# Nanobody variants against a Flavobacteriaceae cupin

The target is a cupin from Flavobacteriaceae.

Target sequence: MSQNSSNQLFFLADEMQWEIASTGVLRQLTGFDDRVMMVNVRFKEGAIGPMHKHTHTQLTYVAEGKFEVTIESDTCVLKKGDSFQVPSNSLHGVLCIEEGILIDVFSPMRADFIK

Starting nanobody (numbered sequentially, not by an antibody scheme): EVQLVESGGGLVQPGGSLRLSCAASGFTFSKYPMSWVRQAPGKGLEWIGRIYISGYTSYNPSLKSLVTISRDNSKNTLYLQMNSLRAEDTATYYCARINYLRPDWLDIWGQGTTVTVSS

Predicted structure:
């Protein structure tokens, strides 16, 4: 399934579809090119973003909710307005405390999210 | 060797209260979220709730008013406080470690402790 049409510049929340990423976690690609990608991720209360790592550098903004975020050995509770950075190949995961939305930005793009 | 050992079960009258303990060993307890689960005789597993590394808690909505989960990282111990117990709360109670590096989420379980609520 196509994830993004060529030349799309605006991504309206009411017009985009959510896809299942895992139990209690939905993902929604927005804009990207080969250098950067933005993804909205919605978590139900108690849902888990499994500990994992990737070569892509990641910046994440907490748009809604409250999350317990672990990066390597450091854990912090983040709420709406907070953010975190995941350096390349750093182990990280999240536990959703209050239902919410994370906005993930990757550089370079997560090619594995396309096609 | 990673171990979880529950204790504090037993016979309690309806309306009573009971506090279960789960002693952890063989791992850095403070680095893991933990969960309580129960199984009534002849029934499937029922999730009770979890406690995060930060100390925040999340509960099964049907049990939220009856239970409180806490932890004491200095004693490597997880607790389940149960109040206003009824016959349907008779079950074997398990503590389990949440390890989200694995697909099954609850990777280590204790042997369980049995709570019987009898009038």
């Amino acid at each position: 399934m196509s994830q993004n049409s060529s030349n799309q510049l605006f991504f309206l929340a009411d017009e985009m579809q959510w896809e299942i990423a895992s139990t209690g976690v939905l993902r929604q690609l927005t804009g990207f090119d080969d250098r950067v990608m933005m993804v909205n991720v919605r978590f139900k209360e108690g849902a888990i973003g499994p500990m994992h790592k990737h070569t892509h550098t990641q910046l994440t903004y907490v748009a809604e909710g409250k999350f317990e975020v672990t990066i390597e050995s450091d854990t912090c509770v983040l709420k709406k307005g907070d953010s975190f950075q995941v350096p390349s190949n750093s182990l990280h995961g999240v536990l959703c405390i209050e239902e919410g939305i994370l906005i993930d930005v990757f550089s370079p793009m997560r090619a594995d999210f396309i096609k | 060797e990673v171990q979880l050992v529950e204790s504090g079960g037993g016979l309690v009258q309806p309306g009573g209260s009971l506090r279960l303990s789960c002693a952890a060993s063989g791992f850095t307890f403070s680095k893991y979220p933990m969960s309580w689960v129960r199984q009534a005789p002849g029934k499937g597993l029922e999730w009770i709730g979890r406690i995060y590394i930060s100390g925040y808690t999340s509960y099964n909505p049907s049990l939220k008013s009856l239970v409180t989960i806490s932890r004491d990282n200095s004693k490597n111990t997880l607790y389940l406080q149960m109040n206003s117990l009824r016959a349907e709360d008779t079950a074997t109670y398990y503590c389990a470690r949440i390890n989200y590096l694995r697909p099954d989420w609850l990777d280590i379980w204790g042997q369980g402790t049995t709570v019987t609520v009898s009038s």

All structures and binding outcomes here are computed predictions, not experimental measurements.

## Design 1: I53Y

The starting nanobody is the first working design. I53Y replaces a CDR2 isoleucine that rests against target E68 and hydrogen-bonds to it through the binder backbone. The substitution is predicted to be severely damaging. No reliable bound structure emerges, possibly because the aromatic ring is too large for the space beside E68.

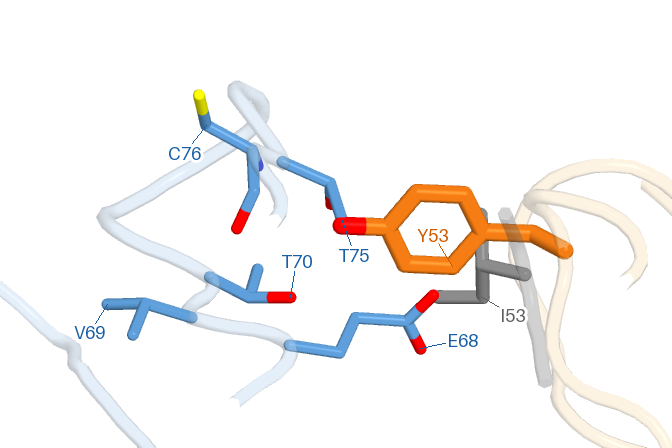
I53Y laid onto the earlier pose, with the old side chain gray, the new one orange and target residues, including E68, T70 and T75, blue. Throughout, dashed lines are the polar contacts of just the one model drawn; only those that persist from model to model count as bonds in the text.

## Design 2: Y52H/Y100K

In CDR2, Y52 lies against target E68, L95, C96 and I97 and hydrogen-bonds to the C96 backbone. In CDR3, Y100 touches target I48, M51 and L95 and pairs its backbone with that of M51. With Y52H/Y100K, predicted affinity is far lower. The binding mode becomes uncertain. More polar side chains may suit these largely nonpolar surfaces poorly, though neither substitution can be blamed separately.

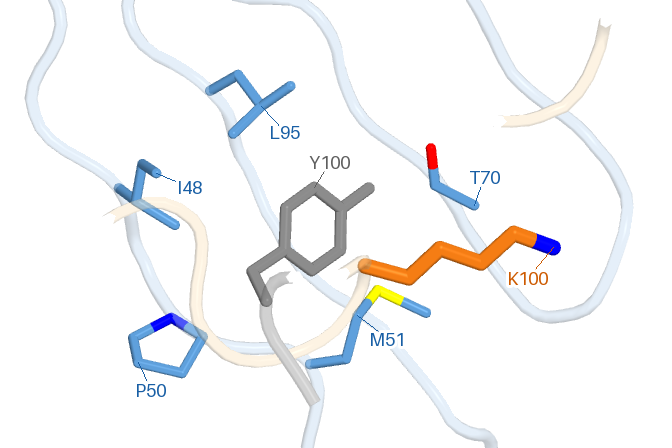
Y100K overlaid on the earlier pose, near target I48, M51 and L95.

## Design 3: S54I

S54I removes the hydroxyl from a CDR2 serine that hydrogen-bonds to target E68 through both backbone and side chain. This variant is expected to be a much weaker binder. It cannot be placed on the target with confidence. Isoleucine has no side-chain donor for the carboxylate, and its bulk may also disturb the backbone bond.

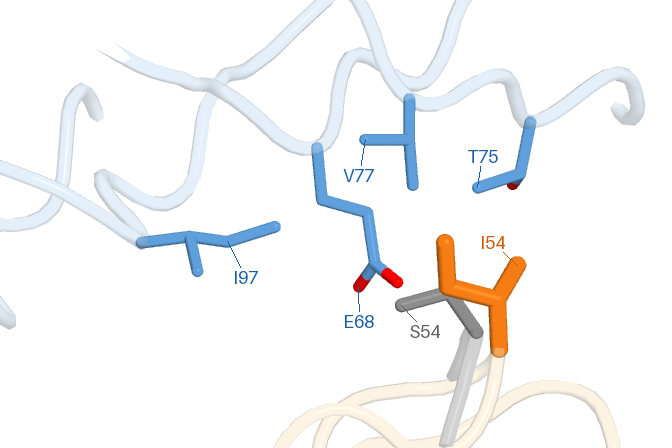
S54I on the earlier pose, beside target E68, T75, V77 and I97.

## Design 4: Y52W/Y100L

Y52W enlarges the binder ring that covers target E68 and L95 to I97, while Y100L replaces the ring touching target I48, M51 and L95. The pair is expected to reduce affinity. The modelled complex is too uncertain to assign contacts. Tryptophan may fit the tyrosine site badly, but its effect is not isolated here.

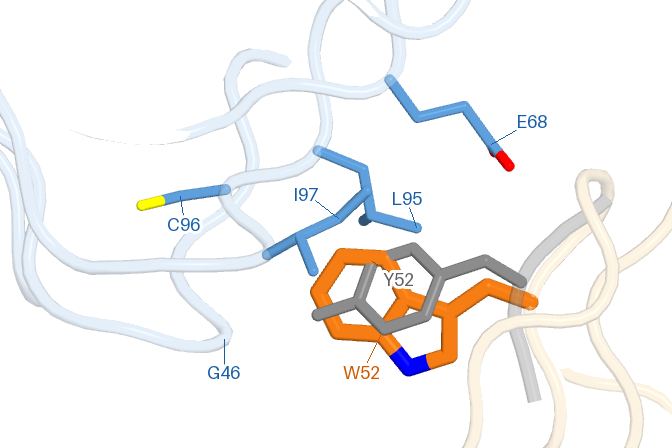
Y52W with target E68, L95, C96 and I97.

## Design 5: Y52N

Y52N puts a short amide in place of the binder tyrosine that spans target L95 to I97 and bonds to the C96 backbone. Predicted affinity is much lower, and no dependable pose remains. Asparagine can form hydrogen bonds, but probably lacks the reach and nonpolar surface of the ring.

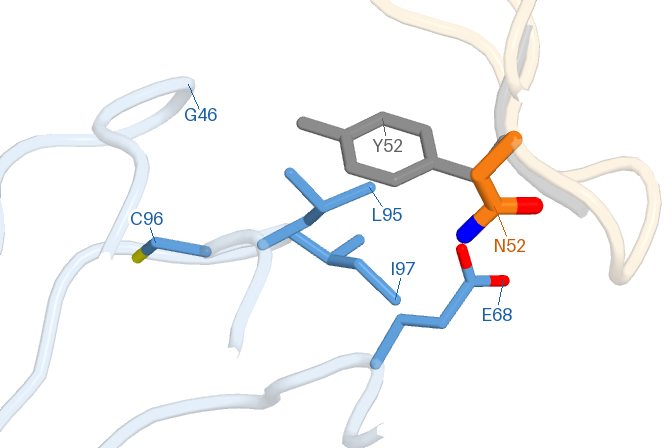
Y52N superimposed on the earlier pose, facing target E68, L95, C96 and I97.

## Design 6: I53N

I53N exchanges the binder isoleucine resting on target E68 for a polar residue of similar size. The change is predicted to be highly damaging, leaving the nanobody without a well-defined placement. Asparagine could in principle keep the backbone hydrogen bond, so the loss suggests that the nonpolar side chain also matters.

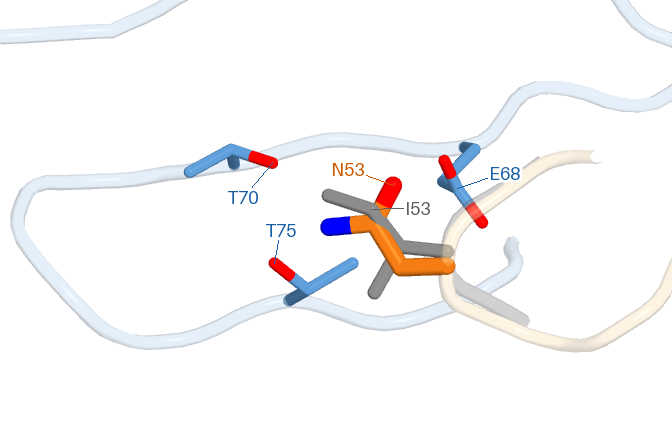
I53N laid onto the earlier pose, with target E68, T70 and T75.

## Design 7: R50Q

R50, in CDR2, touches target G46 and hydrogen-bonds to its backbone. R50Q is expected to reduce affinity sharply. No trustworthy complex is obtained. Glutamine is shorter and uncharged, and may fail to reach G46 while the rest of the loop is unchanged.

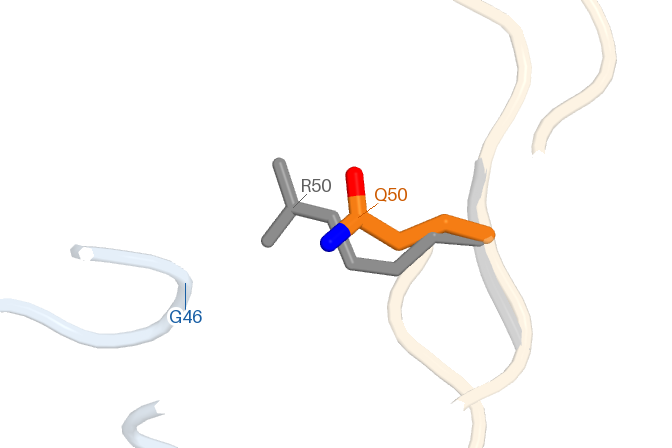
R50Q overlaid on the earlier pose, next to target G46.

## Design 8: R50T/Y52V

R50T/Y52V shortens both the binder arginine at target G46 and the tyrosine over target E68 and L95 to I97. The combination is predicted to be tolerated, with about the same affinity, and the starting nanobody remains the working design.

The pose shifts, with T50 meeting target L95 and V52 touching E68, L95 and I97. Binder W47 now rests on target G46, while binder S58 lies against target E45 and bonds to the C96 backbone. These replacement contacts plausibly offset the lost ones.

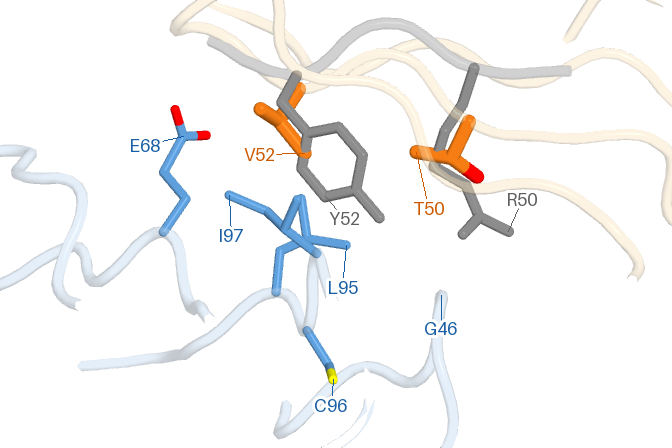
R50T/Y52V with target G46, E68, L95, C96 and I97.

## Design 9: Y52R

Y52R introduces a long, charged side chain where the binder tyrosine contacts target E68, L95, C96 and I97. A far weaker binder is expected, and its orientation on the target is unresolved. Although E68 offers an opposite charge, arginine is probably a poor partner for the nonpolar L95 and I97.

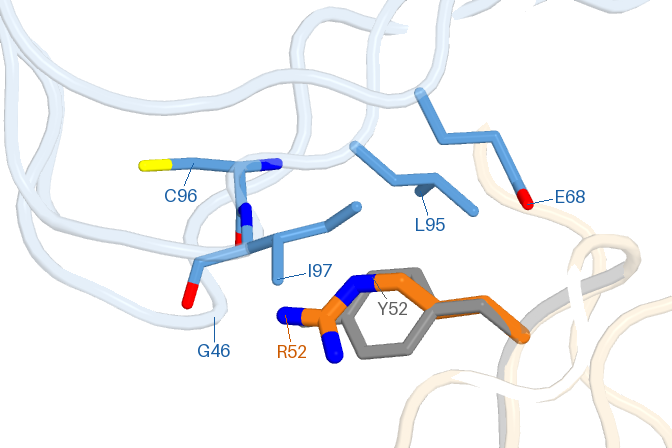
Y52R on the earlier pose, among target E68, L95, C96 and I97.

## Design 10: L101Y

L101Y places an aromatic ring at the CDR3 position that leans on target M51. Predicted affinity is far higher, and this variant becomes the working design.

Y101 keeps the M51 contact. Its binder neighbour Y100 now also touches target T70 and G93 and hydrogen-bonds to the G93 backbone. Aromatic rings pair well with methionine, and this one may help seat the loop more closely.

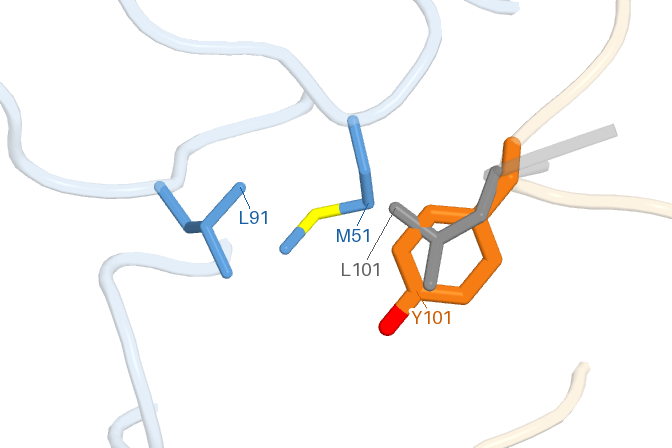
L101Y beside target M51 and L91.

## Design 11: Y101R

Y101R replaces the new binder tyrosine on target M51 with arginine. It is predicted to be very damaging, and no convincing bound arrangement is found. Leucine and tyrosine both support a defined complex, which suggests that M51 needs an uncharged partner with a substantial nonpolar surface.

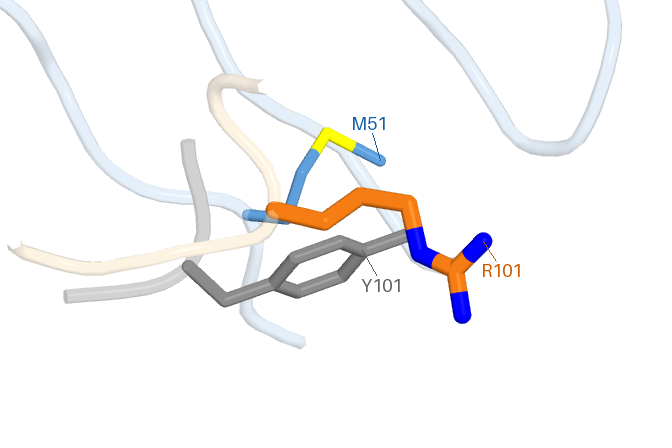
Y101R next to target M51.

## Design 12: Y100H

Binder Y100 now contacts target I48, M51, T70, G93, V94 and L95, with hydrogen bonds to the backbones of M51, G93 and V94. Y100H is expected to reduce affinity greatly. The new contacts cannot be read reliably. Histidine may be too short to reproduce the bonds of the tyrosine hydroxyl and too polar to compensate through hydrophobic packing.

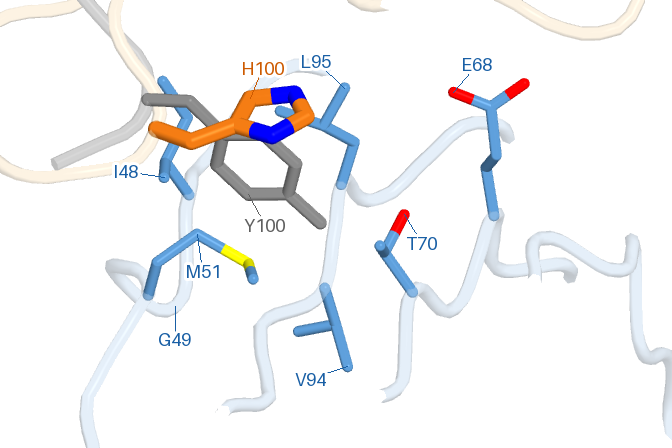
Y100H with target I48, M51, T70, V94 and L95.

## Design 13: W105G

W105G removes a CDR3 tryptophan side chain that only grazes target I48. The substitution is predicted to be advantageous, so the working design now carries L101Y/W105G.

G105 makes no consistent contact with the target, but binder Y100 gains a hydrogen bond to target T70. Any benefit is probably indirect, with less bulk or a more flexible backbone allowing the loop to settle.

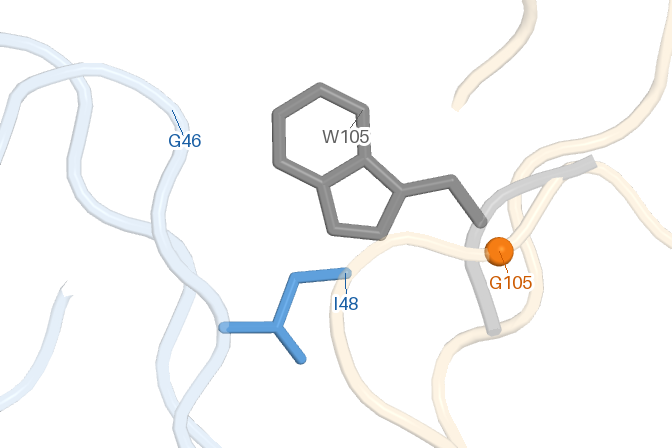
W105G near target G46 and I48.

## Design 14: I53K

In the working design, I53 sits against target E68 and T75 and retains its backbone bond to E68. With I53K, predicted affinity is much lower.

K53 keeps the E68 interactions and adds a hydrogen bond to target T70, but loses T75. Binder Y100 gives up its packing and hydrogen bond with T70, along with its bond to the target G93 backbone. The lysine appears to compete for T70, so a new bond from one loop may come at the expense of another.

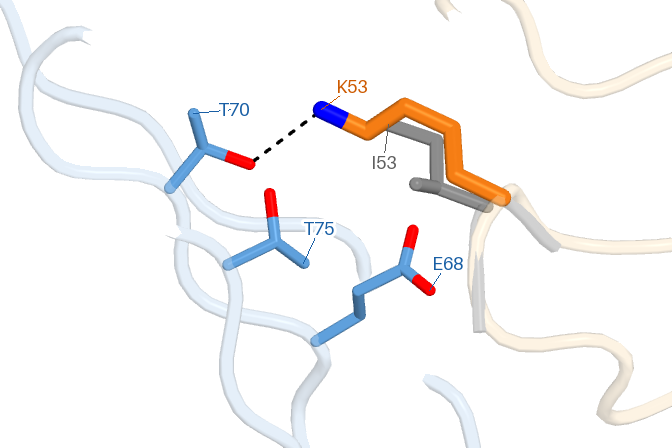
I53K with target E68, T70 and T75.

## Design 15: I53Y

I53Y again replaces the binder isoleucine at target E68, now also touching T75, this time in the L101Y/W105G background. The result is expected to be a far weaker binder, with no settled pose. As in design 1, the ring is probably too bulky, and the CDR3 changes do not rescue it.

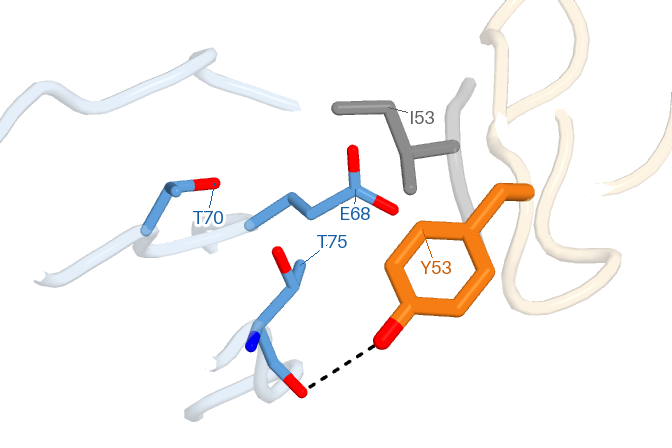
I53Y beside target E68, T70 and T75.

## Design 16: Y52I

Y52I puts a branched aliphatic residue in place of the binder ring that covers target E68 and L95 to I97 and bonds to the C96 backbone. This is predicted to be strongly damaging.

I52 still touches E68, L95 and I97 but no longer engages C96. Binder P33 loses target L95, and binder Y100 loses its packing on target T70 and its bond to G93. Hydrophobicity alone seems insufficient. The similar valine in design 8 may be tolerated because, with R50T present, the pose shifts and binder S58 takes over the C96 bond.

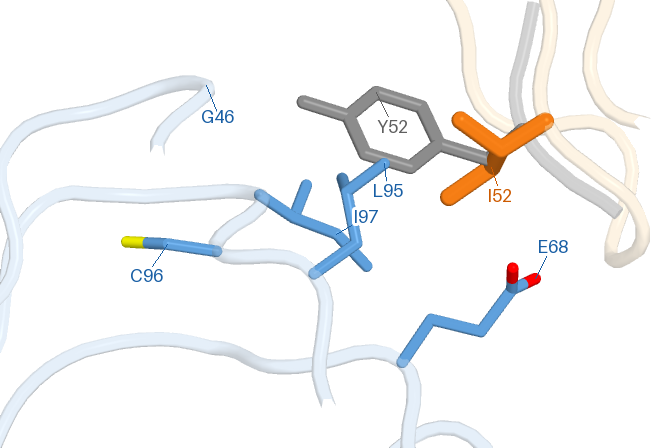
Y52I facing target E68, L95, C96 and I97.

## Design 17: I53L/Y100L

I53L changes the branching of the binder side chain on target E68 and T75. Y100L removes the binder ring that contacts target I48, M51, T70 and G93 to L95. Together they are expected to enhance affinity, and both enter the working design.

L53 preserves the isoleucine's contacts. L100 keeps only the backbone pairing with M51 and the packing on L95, while binder Y101 gains target L91. The contacts do not fully explain the improvement, since much of the Y100 network disappears, and neither substitution can be credited alone. The presence of Y100L here hints that Y52W is the liability in design 4, although the backgrounds differ.

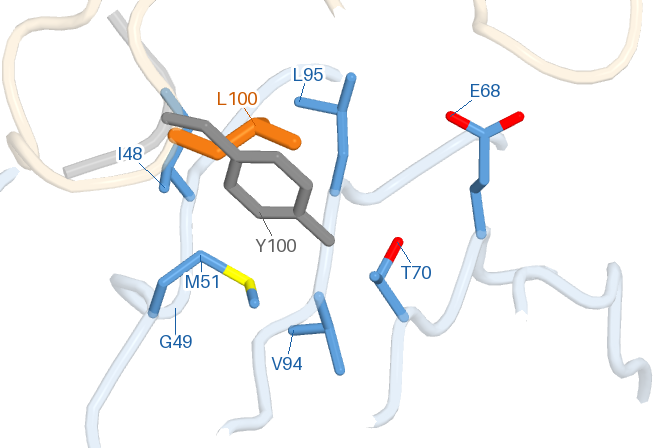
Y100L with target I48, M51, T70, V94 and L95.

## Final design

The best-ranked variant is design 17, which carries I53L/Y100L/L101Y/W105G. Its interface is modelled with confidence, and its predicted affinity is far higher than that of the starting nanobody.

Final sequence: EVQLVESGGGLVQPGGSLRLSCAASGFTFSKYPMSWVRQAPGKGLEWIGRIYLSGYTSYNPSLKSLVTISRDNSKNTLYLQMNSLRAEDTATYYCARINLYRPDGLDIWGQGTTVTVSS

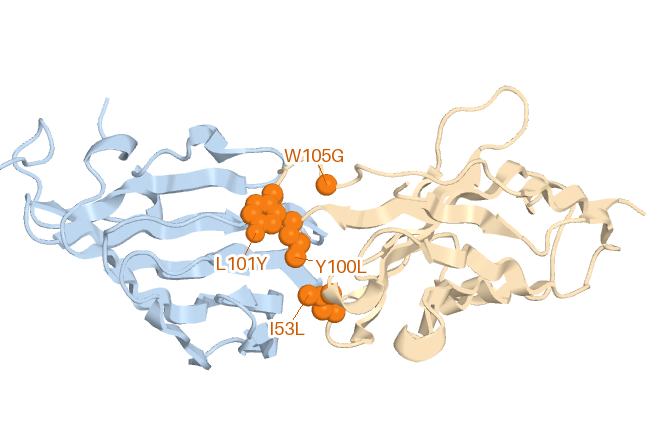
The whole final complex, with the target pale blue, the binder pale orange and side chains that differ from the start as orange spheres.

## What this target wants from a binder

The predictions favor a CDR2 that holds target E68 through the backbones of residues 53 and 54 and the S54 hydroxyl. Position 53 does best with isoleucine or leucine. Tyrosine is preferred at 52, where it covers target L95 and I97 while bonding to the C96 backbone. Binder P33 on target L95, Y56 on target K66, V77 and I97, and S58 at target E45 surround this core, although none is varied here.

In CDR3, the predictions favor leucine or tyrosine at 100, pairing with the target M51 backbone and touching L95, and tyrosine at 101 against target M51 and L91. Binder P103 rests on target S22 and P50, and glycine is preferred to tryptophan at 105.

The changes predicted to be worth avoiding are charged or small polar residues at binder positions 52, 53 and 100, arginine at 101, tyrosine at 53 and isoleucine at 54. Shortening R50 or Y52 alone is also disfavored, even though R50 makes no contact in the final model. The paired R50T/Y52V, with its shifted pose, only breaks even.